Designing a nanobody against a bacterial nucleotidyltransferase domain-containing protein

The surface this nanobody covers has two parts: a helix bearing arginines, a tyrosine and an alanine, and a neighbouring patch of loops rich in aspartate. It belongs to a bacterial nucleotidyltransferase domain-containing protein.

Target sequence: MFALHPEERIWLEEYRKALLEQQPDAIKQMLLYGSKARGDAHDDSDIDILLIVKNEAADLKRVLRRIGYRLSATSYAVPSILAYTEEEWEQRKRVGSAFSEAVEREAVDVLSVHVDEARL

Starting nanobody: EVQLVESGGGLVQPGGSLRLSCAASGGTFSTNVMGWFRQAPGKEREFVAAIFLNVGFTAYADSVKGRFTISADNSKNTAYLQMNSLKPEDTAVYYCAKKSRYRYRDWGQGTLVTVSS

Modelled complex:
């Protein structure tokens, strides 16, 4: 379940839309994780996003992150945005890092799911 | 509570340049976003530029993109706005602001920039 302020939901939807419009073939997944995804966020919790980028779009990682931060400059959102290629993400899962295990347990892919339809 | 002090405003001819400074003191520094806004006579205050201090990204309004550059010197707790190729429509009072988590809550007093022949 999501613990998102309404203006945070607006930012998330605008970010998803911008990613699909500006770089439609670059991203495999857009994962919401952390306290907002678990439903135990405090008022000062960031919106934690992990982008899984297609291997052939590896050089777009910085551009993809910048889209989200630019949208947040005049919004309520306080994002923390990471980007890994498919290969980088698979490697982290293979070695069993604490981060990858936490994301696998709690993340929700919001790329194909409209935020208003996701459980709050 | 952060105190913000702008400087560097003044009169400049079209095509000229100015550099604004915004010195910050006090407050917390985690996840800080520093921004510049401006208000022309008879208009609403509008966003100009922002810098995300923790990640180093910048953002600009379309009207200033390519002409203005925001930067910061963390050792001096100072943000800068370099304004090049100035136009009469850039005439405004310029305010720096600090985003405290969700909102720009700390504002400077403003510095007047006049672009006129």
């Amino acid at each position: 379940m999501f613990a998102l302020h309404p203006e945070e939901r607006i930012w998330l939807e605008e970010y998803r839309k911008a990613l699909l419009e500006q770089q439609p073939d670059a991203i495999k997944q857009m994962l919401l994780y952390g306290s907002k995804a678990r439903g135990d966020a405090h008022d000062d919790s960031d919106i934690d996003i992990l982008l899984i980028v297609k291997n052939e779009a590896a050089d777009l990682k910085r551009v993809l992150r910048r889209i989200g931060y630019r949208l947040s400059a005049t919004s309520y959102a306080v994002p923390s945005i990471l980007a890994y290629t498919e290969e980088e993400w698979e490697q982290r899962k293979r070695v069993g890092s604490a981060f990858s295990e936490a994301v696998e347990r709690e993340a929700v892919d919001v790329l194909s799911v409209h935020v208003d339809e996701a459980r709050l | 509570e952060v105190q913000l002090v702008e400087s560097g405003g003044g009169l400049v001819q079209p095509g000229g340049s100015l550099r604004l400074s915004c010195a910050a003191s006090g407050g917390t520094f985690s996840t800080n976003v520093m921004g510049w806004f401006r208000q022309a006579p008879g208009k609403e205050r509008e966003f100009v530029a922002a810098i995300f201090l923790n990640v180093g990204f910048t953002a600009y309004a379309d009207s200033v993109k390519g002409r203005f550059t925001i930067s910061a010197d963390n050792s001096k707790n100072t943000a800068y706005l370099q304004m090049n190729s100035l136009k009469p429509e850039d005439t405004a009072v310029y305010y720096c602001a600090k985003k405290s988590r969700y909102r720009y809550r700390d504002w400077g007093q403003g510095t007047l920039v006049t672009v006129s022949s």

Residues are numbered sequentially along each chain, not by an antibody scheme. The binder's CDR2 loop lies against the target helix around Y69, while its CDR3 loop reaches target residues D43 to D46 and S72 to V78. Every structure and binding outcome here is computed, and nothing is measured. Each variant is made from, and compared with, the best design so far, called the parent sequence.

1. Q: Binder V55 rests on target Y69, F57 lies along the helix, and R101 forms a salt bridge with target D46. Does the V55I, F57W, R101H variant gain or lose predicted affinity? A: It loses a great deal, and the binder can no longer be placed reliably. Histidine is short and mostly neutral, so it probably gives up the salt bridge, though the bulkier CDR2 residues may share the blame.

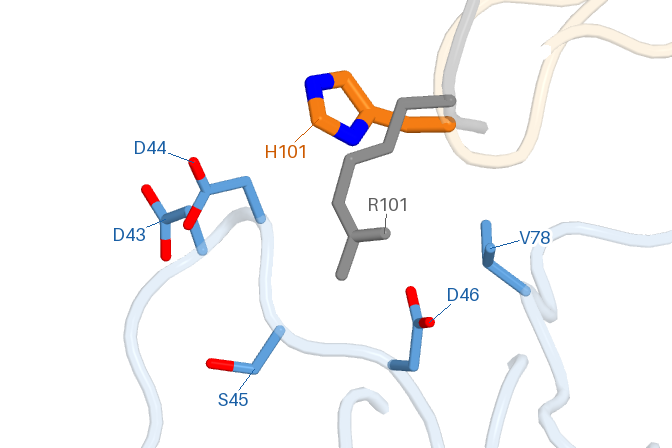
R101H laid onto the parent's pose, with the old side chain gray, the new one orange, and target residues including D44 and D46 blue. The close-ups each come from a single predicted structure, whose polar contacts are dashed; a bond that most other predictions lack is treated as absent in the text.

2. Q: Binder F52 sits against target Y69 and A73, G56 grazes R62, and F57 contacts R62, R65, R66 and Y69. Gain, loss or no change from F52L, G56E and F57L? A: A large predicted loss, with no dependable bound structure. Leucines may cover the helix less well than flat rings, and replacing glycine could strain the loop.

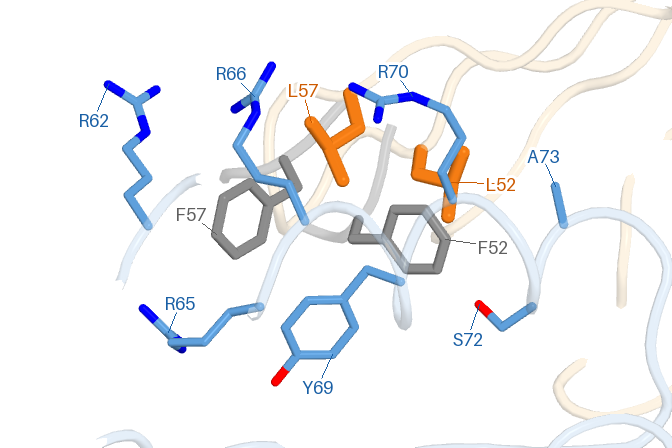
F57L and F52L beside target R62, R65, R66, Y69 and A73.

3. Q: F52E alone replaces the binder ring that meets target Y69 and A73. Does this variant retain, exceed or fall short of the parent sequence's predicted binding? A: It falls far short, and its position on the target is uncertain. The likely cost is trading a hydrophobic contact for a charge that must shed water to sit on a largely nonpolar patch.

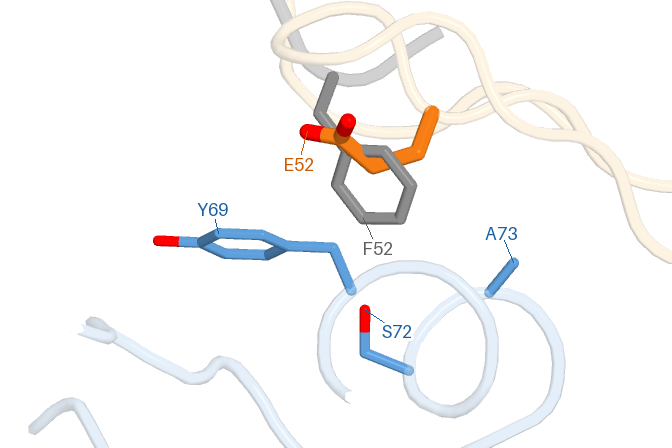
F52E with target Y69, S72 and A73.

4. Q: Binder F52, V55 and F57 all gather around target Y69. What is the verdict on F52I, V55W and F57M? A: Unfavourable; predicted binding drops sharply, and no convincing complex emerges. All three replacements are hydrophobic, which suggests that shape matters here as well as greasiness, although no single change can be blamed.

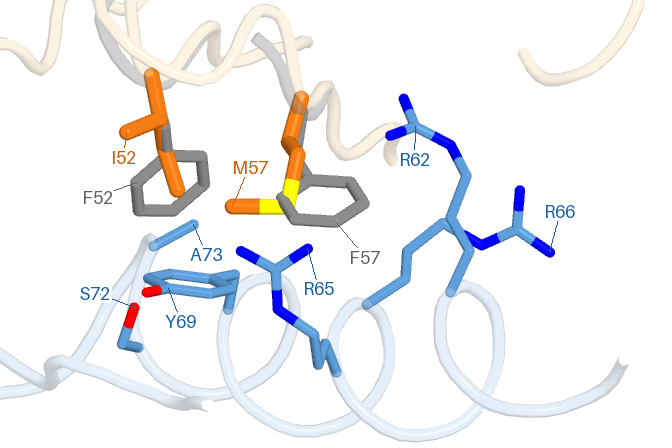
F57M and F52I laid onto the parent's pose, near target R62, R66, Y69 and A73.

5. Q: Binder A59 touches target R70, R101 pairs with D46, and Y102 lies against D43 and Y76. How does binding shift, if at all, with A59L, R101K and Y102N? A: It shifts far downward in the prediction, leaving the new contacts unknown. Lysine keeps the charge but may miss arginine's hydrogen bonds to the target backbone. Leucine could also crowd the helix, and asparagine offers less surface than tyrosine.

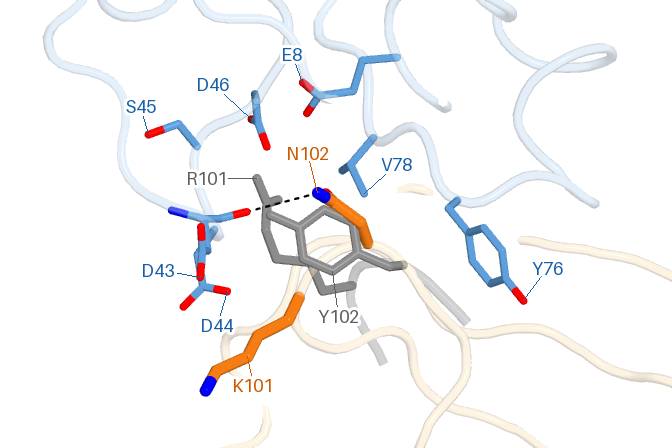
Y102N and R101K among target D43, D44, D46 and Y76.

6. Q: Besides leaning on target D43 and Y76, binder Y102 hydrogen-bonds to the D43 backbone. Does Y102L gain or lose affinity? A: It loses much of its predicted affinity, and no clear binding arrangement remains. Leucine's side chain cannot donate a hydrogen bond, which probably makes it a poor partner for this polar loop.

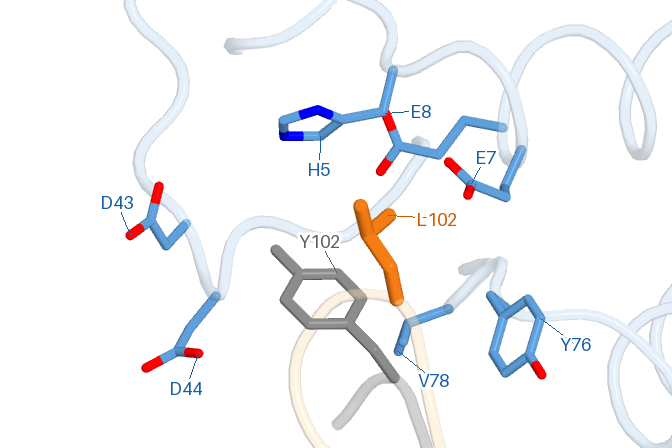
Y102L with target E8, D43, Y76 and V78.

7. Q: Binder N32 and V33, in CDR1, have no steady target contact, while Y102 meets target D43 and Y76. Gain, loss or no change from N32G, V33I and Y102R? A: A predicted gain, and all three changes enter the parent sequence. R102 forms a salt bridge with target E8, hydrogen-bonds to the backbone of D43, S45 and Y76, and rests against Y76 and V78. These contacts plausibly outweigh repulsion from nearby target K36. G32 and I33 still make no lasting contact, but may contribute indirectly.

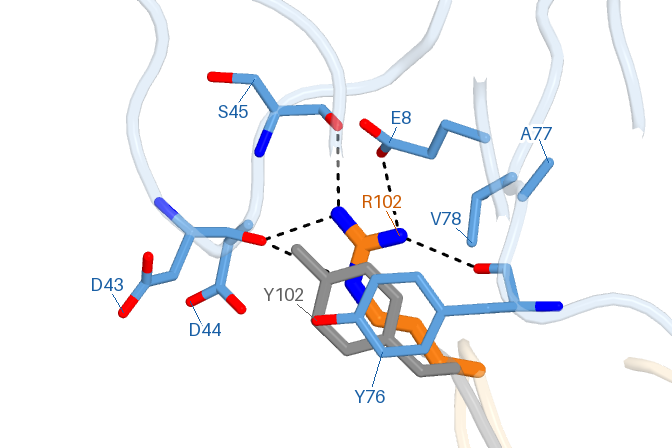
Y102R with target E8, D43, S45, Y76 and V78.

8. Q: Binder K99 hydrogen-bonds to the target backbone at S72 and S75, Y104 does so at A73, and R101 pairs with D46. Does the K99R, R101I, Y104V variant retain, exceed or fall short of the new parent sequence's binding? A: It is predicted to fall far short, with no trustworthy placement. Isoleucine and valine lack polar side-chain groups, and arginine may not fit where lysine does.

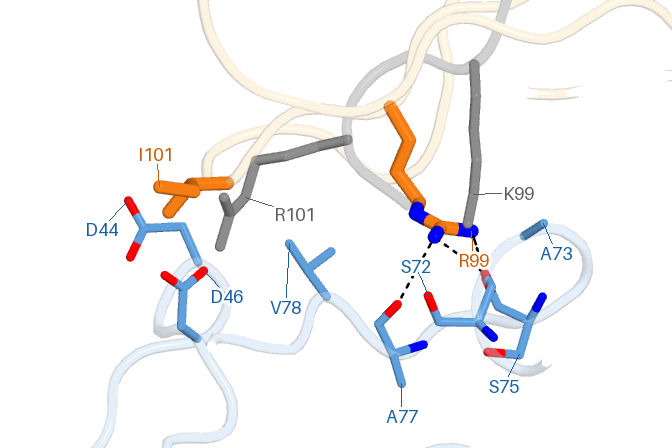
K99R and R101I near target D44, D46, S72 and S75.

9. Q: Binder F52 and F57 cover the target helix around Y69, and R102 reaches target E8. What verdict do F52G, F57I and R102L earn? A: Unfavourable; modelled binding goes down steeply, and the interface is unresolved. Removing both rings and the charge probably weakens the hold on helix and loops at once.

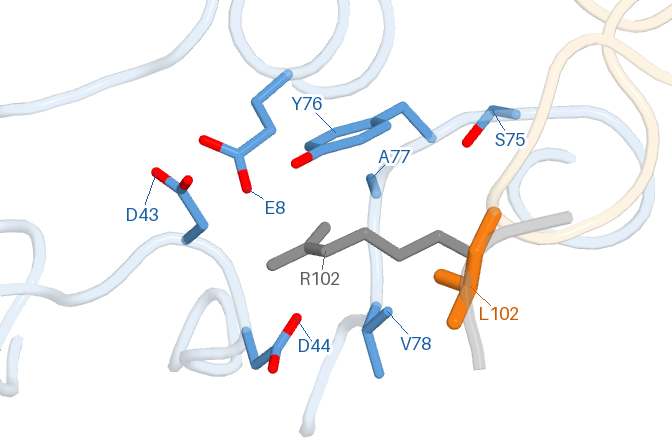
R102L beside target E8, D43, Y76 and V78.

10. Q: Binder R101 pairs with target D46, R103 now pairs with E7 while resting on Y76, and Y104 bonds to the A73 backbone. How, if at all, do R101E, R103K and Y104R shift binding? A: Predicted binding shifts far downward, without a well-defined complex. Glutamate facing target D44 and D46 is likely to be repelled, though the other two changes may also cost something.

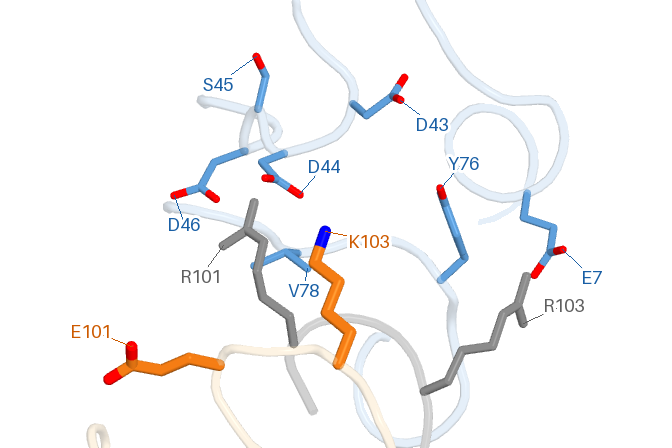
R103K and R101E laid onto the parent's pose, with target E7, D44, D46 and Y76.

11. Q: Binder F52 contacts target Y69, R70 and A73, T58 brushes R70, and R102 pairs with E8. Does the F52W, T58Y, R102I variant gain or lose affinity? A: It loses heavily in the prediction, and where it would sit is unclear. The larger rings may crowd the helix, while isoleucine cannot replace arginine's polar contacts.

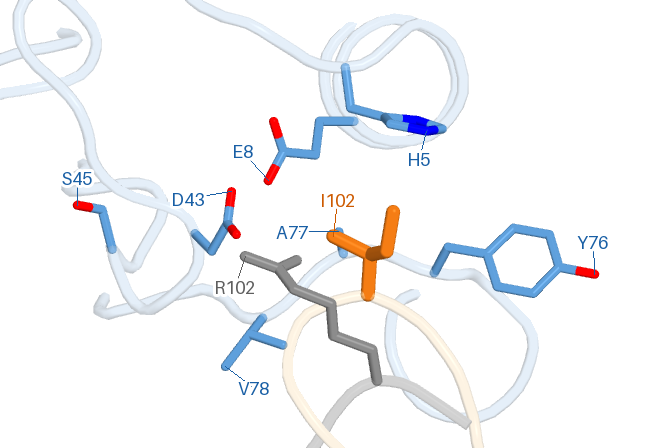
R102I with target E8, D43, S45 and Y76.

12. Q: Binder F29, in CDR1, makes no consistent contact with the target. Gain, loss or no change from F29I? A: A large predicted gain, so I29 joins the parent sequence. It has no steady target contact either, but elsewhere binder V55 settles against target Y69 and the G56 backbone gains a hydrogen bond to target R62. Contacts at position 29 do not explain the result; an indirect effect on how the loops sit is one possibility.

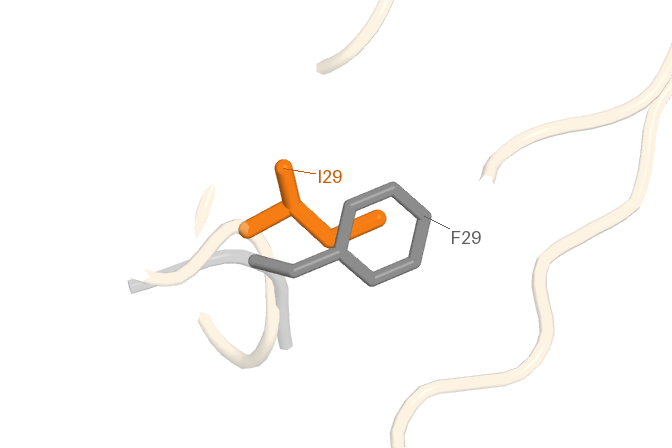
F29I, with no target residue close enough to be drawn.

13. Q: Binder A50 just reaches target A73, F52 covers Y69 and A73, and R102 links E8 with the target's loops. Does the A50K, F52L, R102K variant retain, exceed or fall short of the updated parent sequence's binding? A: Its computed binding falls far short, with no reliable contacts to inspect. Lysine may be too large at 50 and unable to match arginine's hydrogen bonds at 102, and the ring at 52 is lost too.

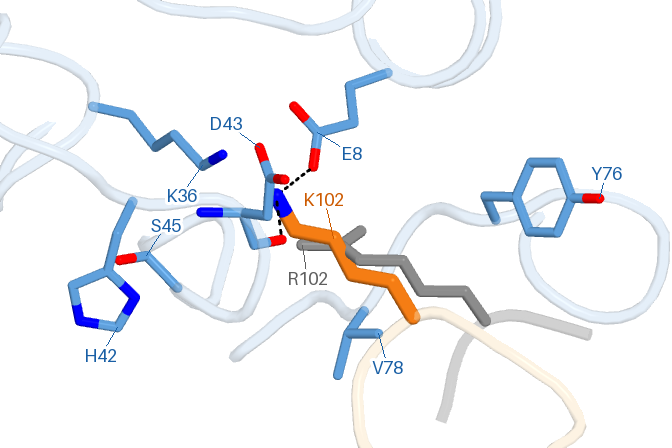
R102K among target E8, K36, D43, S45 and Y76.

14. Q: Binder R102 engages target E8 and the backbone of D43, S45 and Y76. What is the verdict on R102Y, which restores the starting residue? A: Unfavourable; predicted binding falls a long way, and the bound arrangement becomes uncertain. With the CDR1 changes still present, this isolates the arginine's value in this parent sequence, probably through its charge and its spread of hydrogen-bond donors.

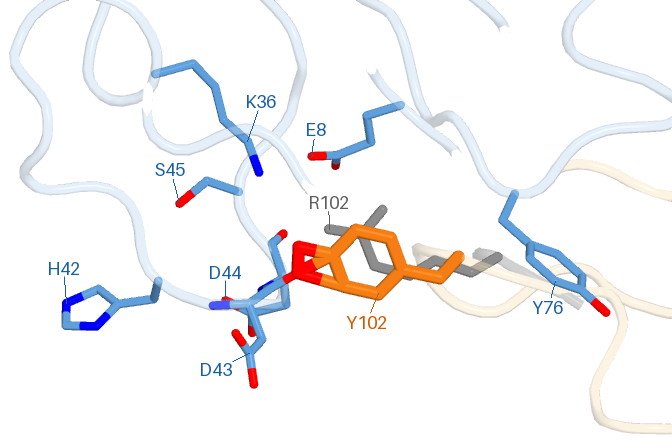
R102Y near target E8, K36, D43 and Y76.

15. Q: Alongside its polar contacts, binder R102 lies against target Y76 and V78. How does binding shift, if at all, with R102M? A: It shifts strongly downward in the prediction, and no credible complex results. Methionine is long and flexible but uncharged, which suggests that packing alone is not enough here.

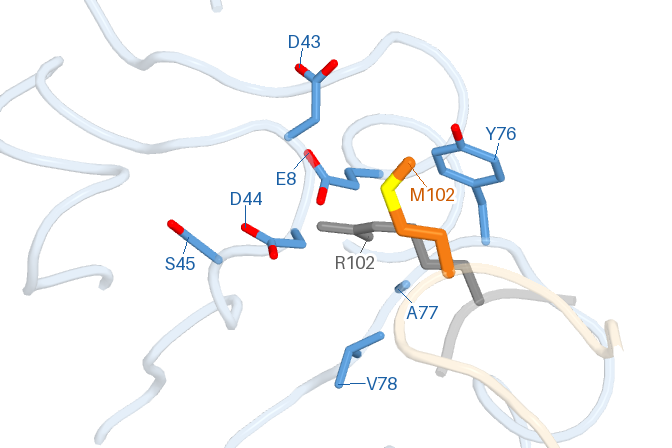
R102M with target E8, D43, Y76 and V78.

16. Q: Binder A59 touches target R70, K99 bonds to the backbone of S72 and S75, and R101 engages D44 and D46. Does the A59E, K99V, R101D variant gain or lose affinity? A: It suffers a large predicted loss and cannot be positioned with confidence. Any attraction between the new glutamate and target R70 is probably outweighed by losing lysine's hydrogen bonds and putting aspartate beside an acidic loop.

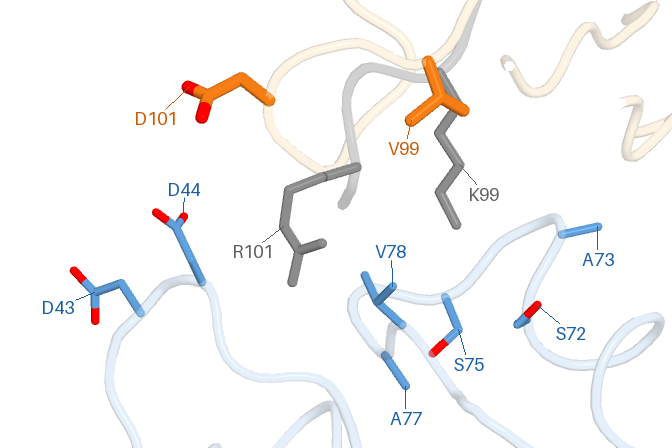
R101D and K99V laid onto the parent's pose, near target D43, D44, S72 and S75.

The best design overall is variant 12, which carries F29I, N32G, V33I and Y102R. It is predicted to bind far better than the starting nanobody, and its interface is modelled with confidence.

Final sequence: EVQLVESGGGLVQPGGSLRLSCAASGGTISTGIMGWFRQAPGKEREFVAAIFLNVGFTAYADSVKGRFTISADNSKNTAYLQMNSLKPEDTAVYYCAKKSRRRYRDWGQGTLVTVSS

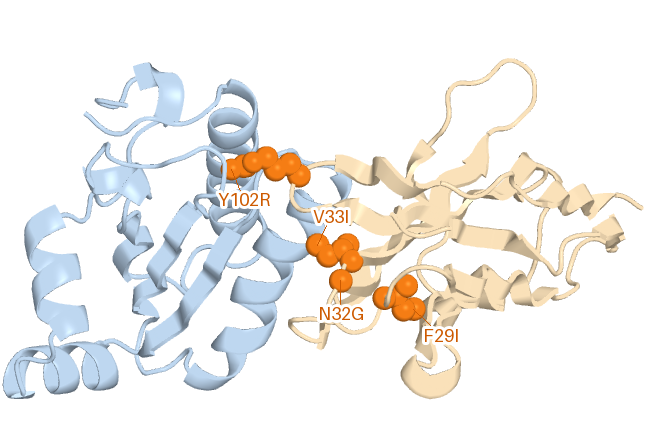
The whole final complex, with the target pale blue, the binder pale orange, and side chains that differ from the start as orange spheres.

On the target helix, the predictions favour a close-fitting aromatic cover. Binder F52 lies on target Y69 and A73, and F57 spans Y69 and the neighbouring arginines, supported by V55, G56, A59 and framework F47. Every variant that replaces either CDR2 phenylalanine fares much worse, although only F52E tests such a change alone.

At the acidic patch, the predictions favour positive side chains that also donate hydrogen bonds. The clearest case is binder R102, which pairs with target E8 and outperforms both tyrosine and methionine. Binder R101 and R103 pair with target D46 and E7, while K99 and Y104 bond to the target backbone; the case for keeping these four rests on their contacts and on combined changes. Away from the interface, isoleucine is favoured over phenylalanine at binder position 29, while the separate worth of G32 and I33 is unknown.

For predicted binding, the things to avoid are an acidic residue at binder position 52 and probably at 101, the loss of the CDR2 rings, and hydrophobic replacements for the arginines at 101 and 102.